# Designing a minibinder for a Xenorhabdus condensation domain

Target, a condensation domain-containing protein from Xenorhabdus griffiniae: MKYTLQMINQVELFSHKEEKSSSLEDRKLNDQQKSLWLYSKMHPHSDAMNIANLFEINSCITGTDIKKNLQDWIKRYPILNCRIKEFTQQLFWQPDQSDIDIIIYPRASKAVAIGRMKNILLEPISIEGKLSKCVLHEIDNGWLIGFSIHHAVIDGIHFSSMIETFRDNFHP

Starting binder, 81 residues: MTPEEREERREQLKLLENVAEIFAADQRDSFRRYRENYARSNGGDPPPEDVEEYRKESKAWLRRRRAELEEVIRELEEEDR

In silico complex, binder last:
Amino acid sequence: MKYTLQMINQVELFSHKEEKSSSLEDRKLNDQQKSLWLYSKMHPHSDAMNIANLFEINSCITGTDIKKNLQDWIKRYPILNCRIKEFTQQLFWQPDQSDIDIIIYPRASKAVAIGRMKNILLEPISIEGKLSKCVLHEIDNGWLIGFSIHHAVIDGIHFSSMIETFRDNFHP
Amino acid sequence: MTPEEREERREQLKLLENVAEIFAADQRDSFRRYRENYARSNGGDPPPEDVEEYRKESKAWLRRRRAELEEVIRELEEEDR
Repeated sequence: MKYTLQMINQVELFSHKEEKSSSLEDRKLNDQQKSLWLYSKMHPHSDAMNIANLFEINSCITGTDIKKNLQDWIKRYPILNCRIKEFTQQLFWQPDQSDIDIIIYPRASKAVAIGRMKNILLEPISIEGKLSKCVLHEIDNGWLIGFSIHHAVIDGIHFSSMIETFRDNFHP
Repeated sequence: MTPEEREERREQLKLLENVAEIFAADQRDSFRRYRENYARSNGGDPPPEDVEEYRKESKAWLRRRRAELEEVIRELEEEDR
């Protein structure tokens, strides 16, 4: 239930204005993000912090095109490709040196693919490493797209807006 | 234990207490989204028996998370001794 295909935190509509900041103060975790970080630090084997979503795309789209669309969508939300670093007893978002992982699985039945993706998306996310992952799985009549994001990245403020732009990206 | 360490411990306890509220809010949002997604796909509300099962699972999930959180809080409080 906590990580079912139907679990999505509701958030307010996201602004499309470009918000770029390189200052250390602007990259500081807020109190809610710190709370989620601390819990994850003390409970590294718990999947309580995983925010997982799974989508079905019924289309002839190629794997190359779907990966490209997903990469473009991810770029709209730079925090998805950030790590948390501790500096002088404070916590900051730091852009990751490498891109977010996108794992691609070959065609299988929808039931097999859902089972496999559910297991992958619910693997506890280490607070010491990458905080987001995406999984693509080909099925008989299209694709499954899943992502698993650490709660501190989302914190709920902009998540529903993120999901709406994701749906728009695959439903013109 | 130094006064600085004791103050940091108190801040950590405040942060961890906040997590309980976050878990509860997550389950309320999850239930709301479950109903919205059902309505989008099928029209109307989910069958009462499905709603009851959903709520039972949500309560069990919260119970487990709160027990884990209480254990962590207890460990931090014992370090004060």

The binder's first helix lies along target Q32, K34, S35, L36, L38 and Y39, reaching A48, M49 and H151. Its second helix meets target Y39, M42, H43 and A48. All structures and binding effects here are computed, not measured. Each mutant carries replacements in the parent, the best binder so far.

## R40F/Y54E/E57K/E68N

Problem: Is R40F/Y54E/E57K/E68N predicted to improve on the parent?

Solution: No, it is a step backward. Binder F40 packs against target R167, removing a like-charge pairing, but the shorter N68 loses hydrogen bonds to target Y39 and H43. Binder positions 54 and 57 make no steady contact, and the pose shifts.

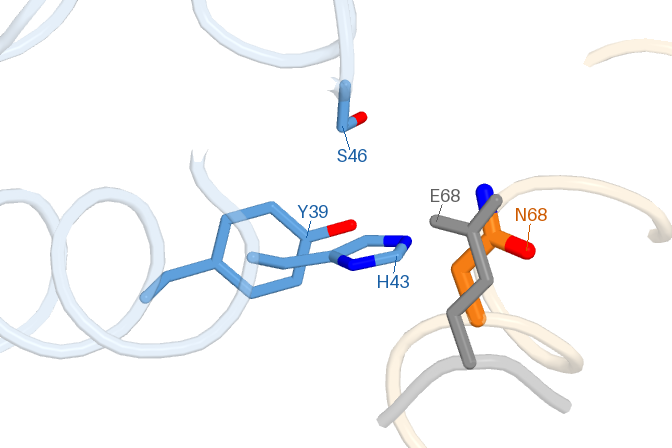
Binder E68N near target Y39, H43 and S46, with the old side chain gray, the new one orange and target residues blue. These views use one predicted model apiece and draw its polar contacts as dashes; the text follows the consensus of the predictions, so the two can differ.

## Q12V

Problem: Is modelled binding preserved, improved or reduced following Q12V?

Solution: Reduced. Valine still touches target L38, but the binder moves. Its R65 gains a hydrogen bond to target Y39, while its L16, V72 and L76 lose packing on target Y39, H43 and M42, respectively.

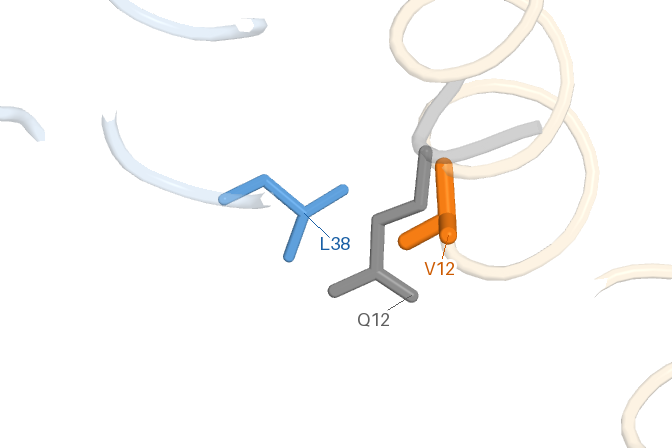
Binder Q12V beside target L38.

## Q12R/L16K/R32A/R40Q

Problem: True or false: Q12R/L16K/R32A/R40Q changes predicted binding very little.

Solution: False; it deteriorates. Binder positions 12 and 16, now charged, leave target L38, and 16 also leaves Y39. Charges probably suit this hydrophobic patch poorly. The shifted pose gains contacts, including a hydrogen bond from binder Q40 to target R167, but they do not compensate.

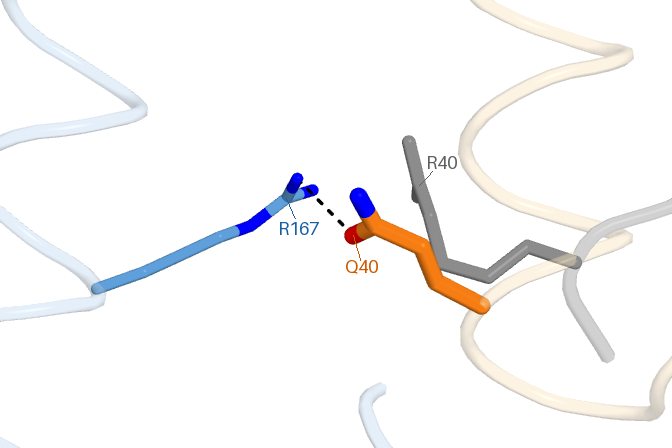
Binder R40Q beside target R167.

## I22K/Q27D/L69I

Problem: Should I22K/Q27D/L69I bind better than the parent, according to the predictions?

Solution: No, far worse. Binder K22 gains a salt bridge with target D155 but loses isoleucine's packing on target L36, and binder L15 and L16 lose contacts too. Binder I69 still meets target Y39. Exchanging hydrophobic contact for charge may be the cost.

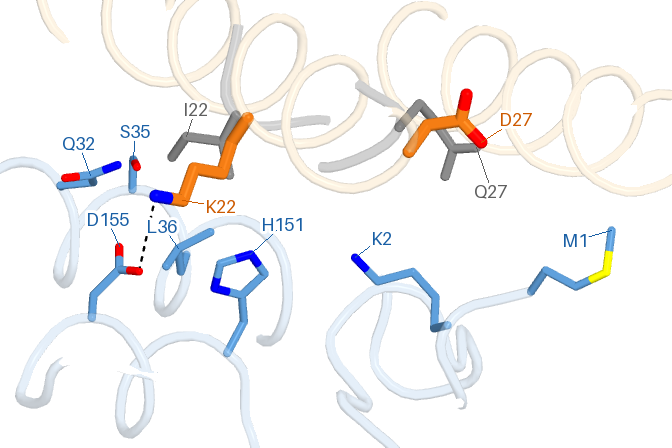
Binder I22K and Q27D with target Q32, L36, H151 and D155.

## D29P/R33Q/V72Q

Problem: Does D29P/R33Q/V72Q preserve, improve or reduce computed binding?

Solution: It reduces it greatly, leaving no reliable binding position. Proline may disrupt the first helix, and glutamine replaces a valine that packed against target M42 and H43. Neither explanation is tested alone.

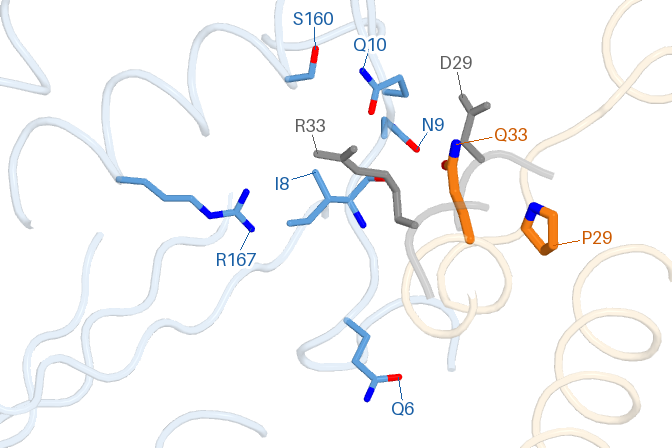
Binder R33Q and D29P overlaid on the parent's pose, near target Q6, I8, N9 and S160.

## L15E/F23H/Y34R

Problem: True or false: L15E/F23H/Y34R has little effect on expected binding.

Solution: False; it falls sharply, and the binder cannot be placed with confidence. In the parent, L15 rests on target K34, S35 and L38, and F23 on target Y39, A48 and M49. Making both polar plausibly removes central hydrophobic support.

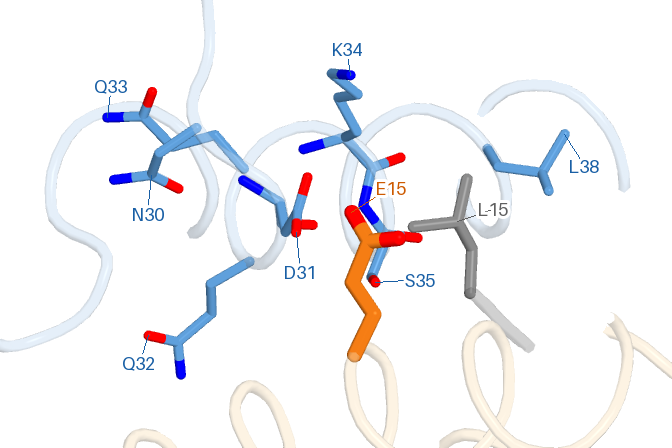
Binder L15E overlaid on the parent's pose, near target K34, S35 and L38.

## S30N/Y54R/L76M

Problem: Is S30N/Y54R/L76M a predicted improvement?

Solution: No, it sets the design back. Binder positions 30 and 54 remain without steady contacts, and M76 keeps target M42. The pose moves and binder L16 leaves target Y39, but the replaced residues' contacts do not explain why.

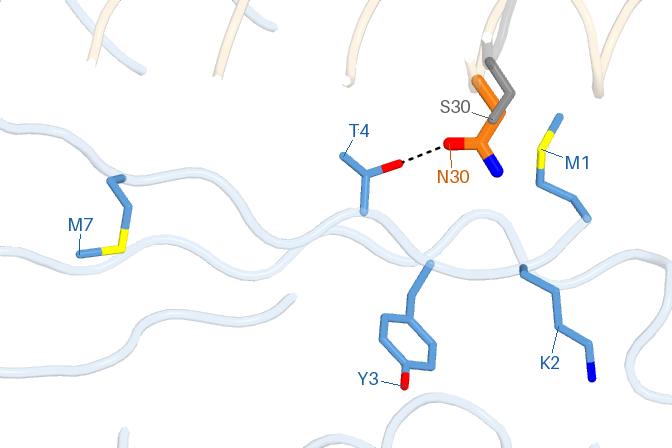
Binder S30N near target K2, T4 and M7.

## L15I/L16F/R33L

Problem: What happens to modelled binding after L15I/L16F/R33L?

Solution: It is reduced. Binder L33 gains packing on target L5 and M7, and F16 reaches target M42. However, both I15 and F16 lose target L38, and binder L76 loses M42. Shape appears to matter alongside hydrophobicity.

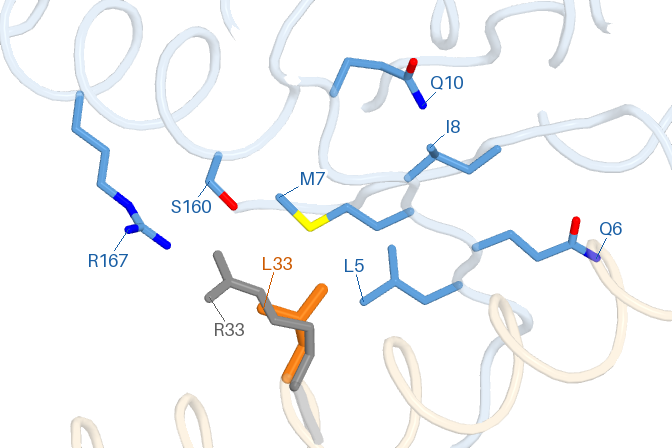
Binder R33L near target L5, M7 and S160.

## D26E/R32L/L76Y

Problem: True or false: predicted binding barely changes with D26E/R32L/L76Y.

Solution: False; it weakens. The longer binder E26 abandons target H151 for I8 and the N9 backbone. Binder Y76 retains target M42, but the binder shifts, and its L15 and L16 lose target L38 and Y39, respectively.

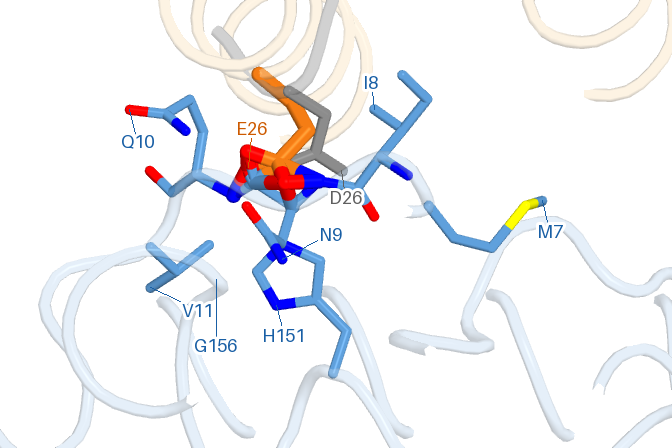
Binder D26E near target I8, N9 and H151.

## R33G

Problem: Does R33G improve on the parent's computed binding?

Solution: Yes, and this mutant becomes the parent. Arginine only grazed target Q6 and S160, and glycine only grazes target E12, so direct contacts do not explain the gain. Removing the side chain may let the helix settle into its new pose, where binder R40 forms a salt bridge with target E164.

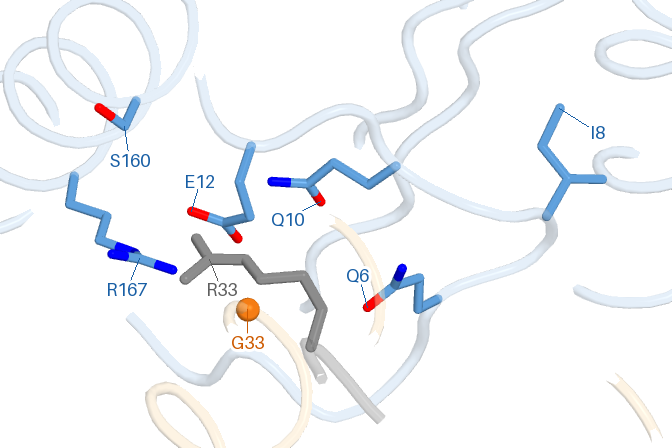
Binder R33G near target Q6, E12 and S160.

## V19K/R32A/R40Q/L69S

Problem: Is expected binding preserved, improved or reduced following V19K/R32A/R40Q/L69S?

Solution: Greatly reduced. Binder positions 19 and 69 both lose target Y39, position 19 also loses S35, and Q40 cannot keep the salt bridge with target E164. The pose shifts. Stripping hydrophobic cover from the tyrosine is a likely contributor.

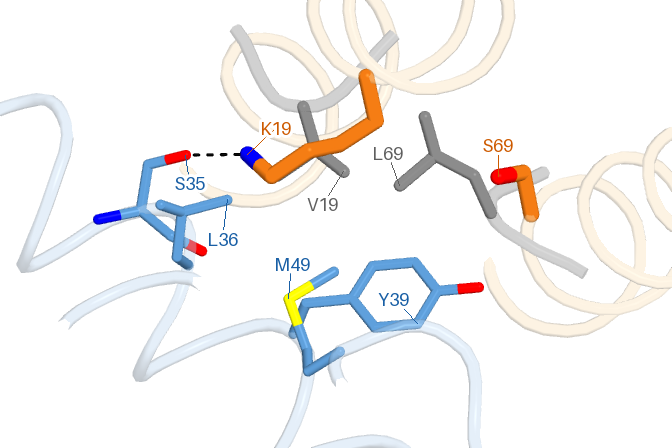
Binder V19K and L69S near target S35, L36 and Y39.

## Q12E/D26N/G33S

Problem: True or false: Q12E/D26N/G33S leaves modelled binding about the same.

Solution: False; it declines. Binder E12 retains target L38, and N26 still hydrogen-bonds to target H151 but no longer packs against it. Binder S33 merely brushes target M7. These small differences identify no clear cause.

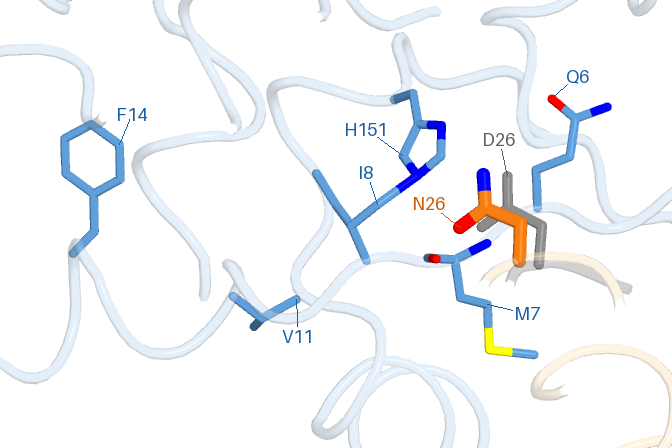
Binder D26N near target M7, I8 and H151.

## K14R/N18Q/D26R/S41D

Problem: Is K14R/N18Q/D26R/S41D expected to outperform the parent?

Solution: Yes, and all its replacements carry forward. Binder R14 forms a salt bridge with target D31, and Q18 hydrogen-bonds to target D31 and S35, where the old residues made little or no contact. Binder R26 keeps target H151 while adding packing on V11 and I51 and hydrogen bonds to the A48 and N50 backbones. Binder D41 pairs with target R167. Longer reach and complementary charges probably help in the shifted pose, though no replacement is isolated.

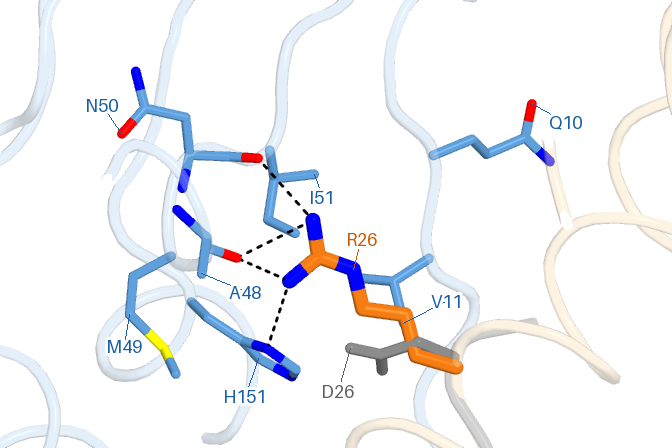
Binder D26R near target V11, A48, N50, I51 and H151.

## Q18N/R26E/G33R

Problem: Does predicted binding hold, rise or fall with Q18N/R26E/G33R?

Solution: It falls. The shorter binder N18 keeps target S35 but loses D31, and E26 retains only target H151. Binder R33 gains target L5, M7 and S160 as the pose moves, without making up the difference.

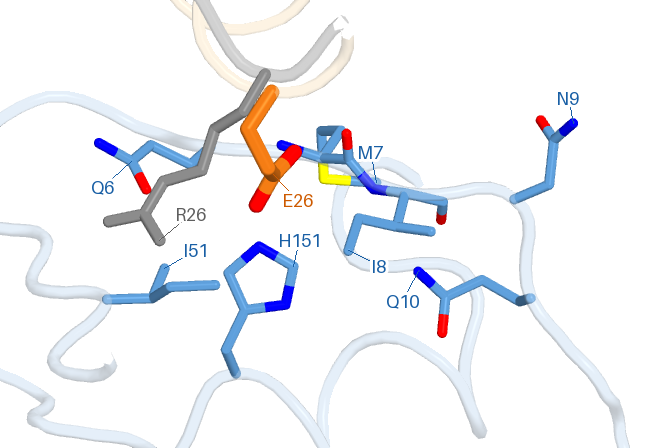
Binder R26E near target I51 and H151.

## D29A/E36R/R65D

Problem: True or false: D29A/E36R/R65D makes little difference to computed binding.

Solution: False; it improves, giving a new parent. Binder A29 packs on target M7 instead of E12 and F14. Replacing binder E36 removes a like-charge pairing with target E12, so relief of repulsion may contribute. Binder position 65 loses its salt bridge with target D47, but binder R64 takes it over.

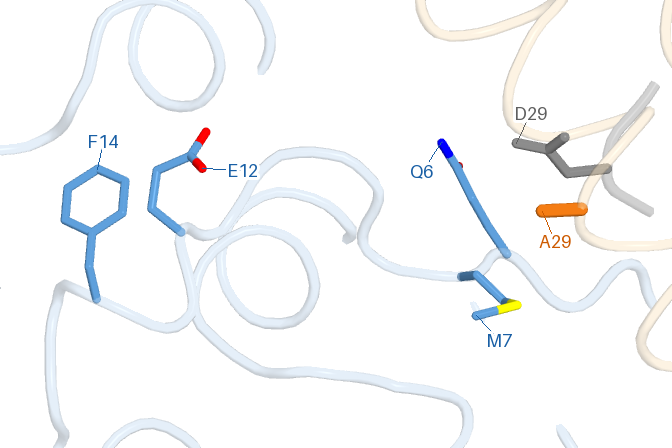
Binder D29A near target M7, E12 and F14.

## A29E/R32W/Y34Q/R36K

Problem: Is A29E/R32W/Y34Q/R36K a better binder than the parent in the predictions?

Solution: No, it is weaker. Binder E29 only skims target M7, where alanine packed, which may outweigh a new hydrogen bond from binder Q34 to target T4. Binder W32 and K36 make little or no contact.

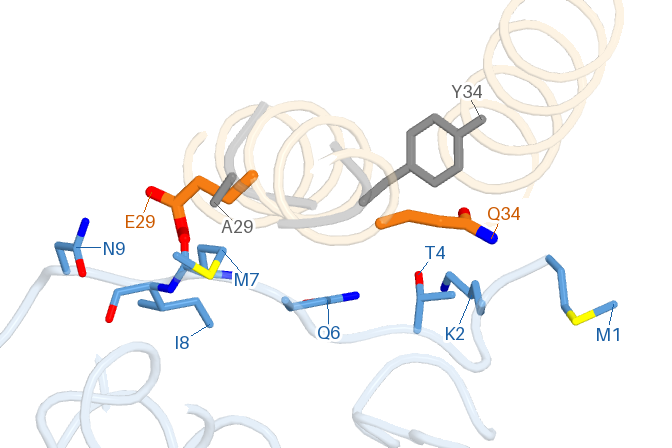
Binder A29E and Y34Q near target T4, M7 and N9.

## What this target wants

The best design combines R33G, K14R/N18Q/D26R/S41D and D29A/E36R/R65D, and its predicted binding is far better than the start's: MTPEEREERREQLRLLEQVAEIFAARQRASFRGYRRNYARDNGGDPPPEDVEEYRKESKAWLRRDRAELEEVIRELEEEDR

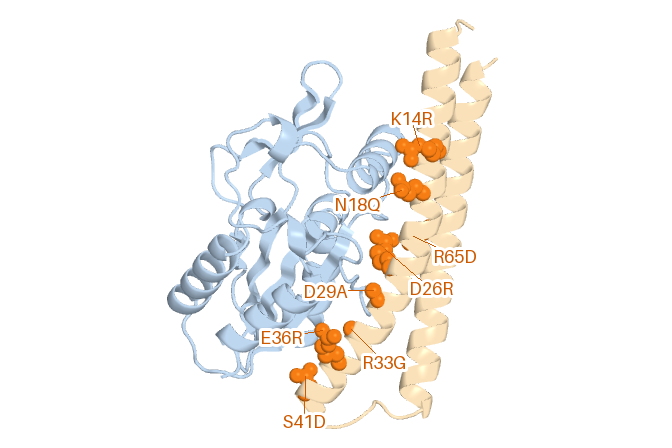
The final complex, with the target pale blue, the binder pale orange and side chains that differ from the start as orange spheres.

The predictions favor hydrophobic binder residues L15, L16, V19, I22, F23, L69, V72 and L76 covering target L36, L38, Y39, M42 and M49, with binder Q12 also on target L38.

Around this core, they favor long polar side chains and complementary charges: binder R14 and Q18 at target D31, R26 at H151 and the A48 backbone, and E68 at Y39. Binder R40 pairs with target E164 and D168, D41 with R167, and R64 with D47. Small residues appear to suit binder positions 29 and 33.

They disfavor polar or charged replacements in the core, and new contacts gained at its expense. Most of these preferences are inferred from grouped replacements; only the benefit of R33G and the cost of Q12V are isolated.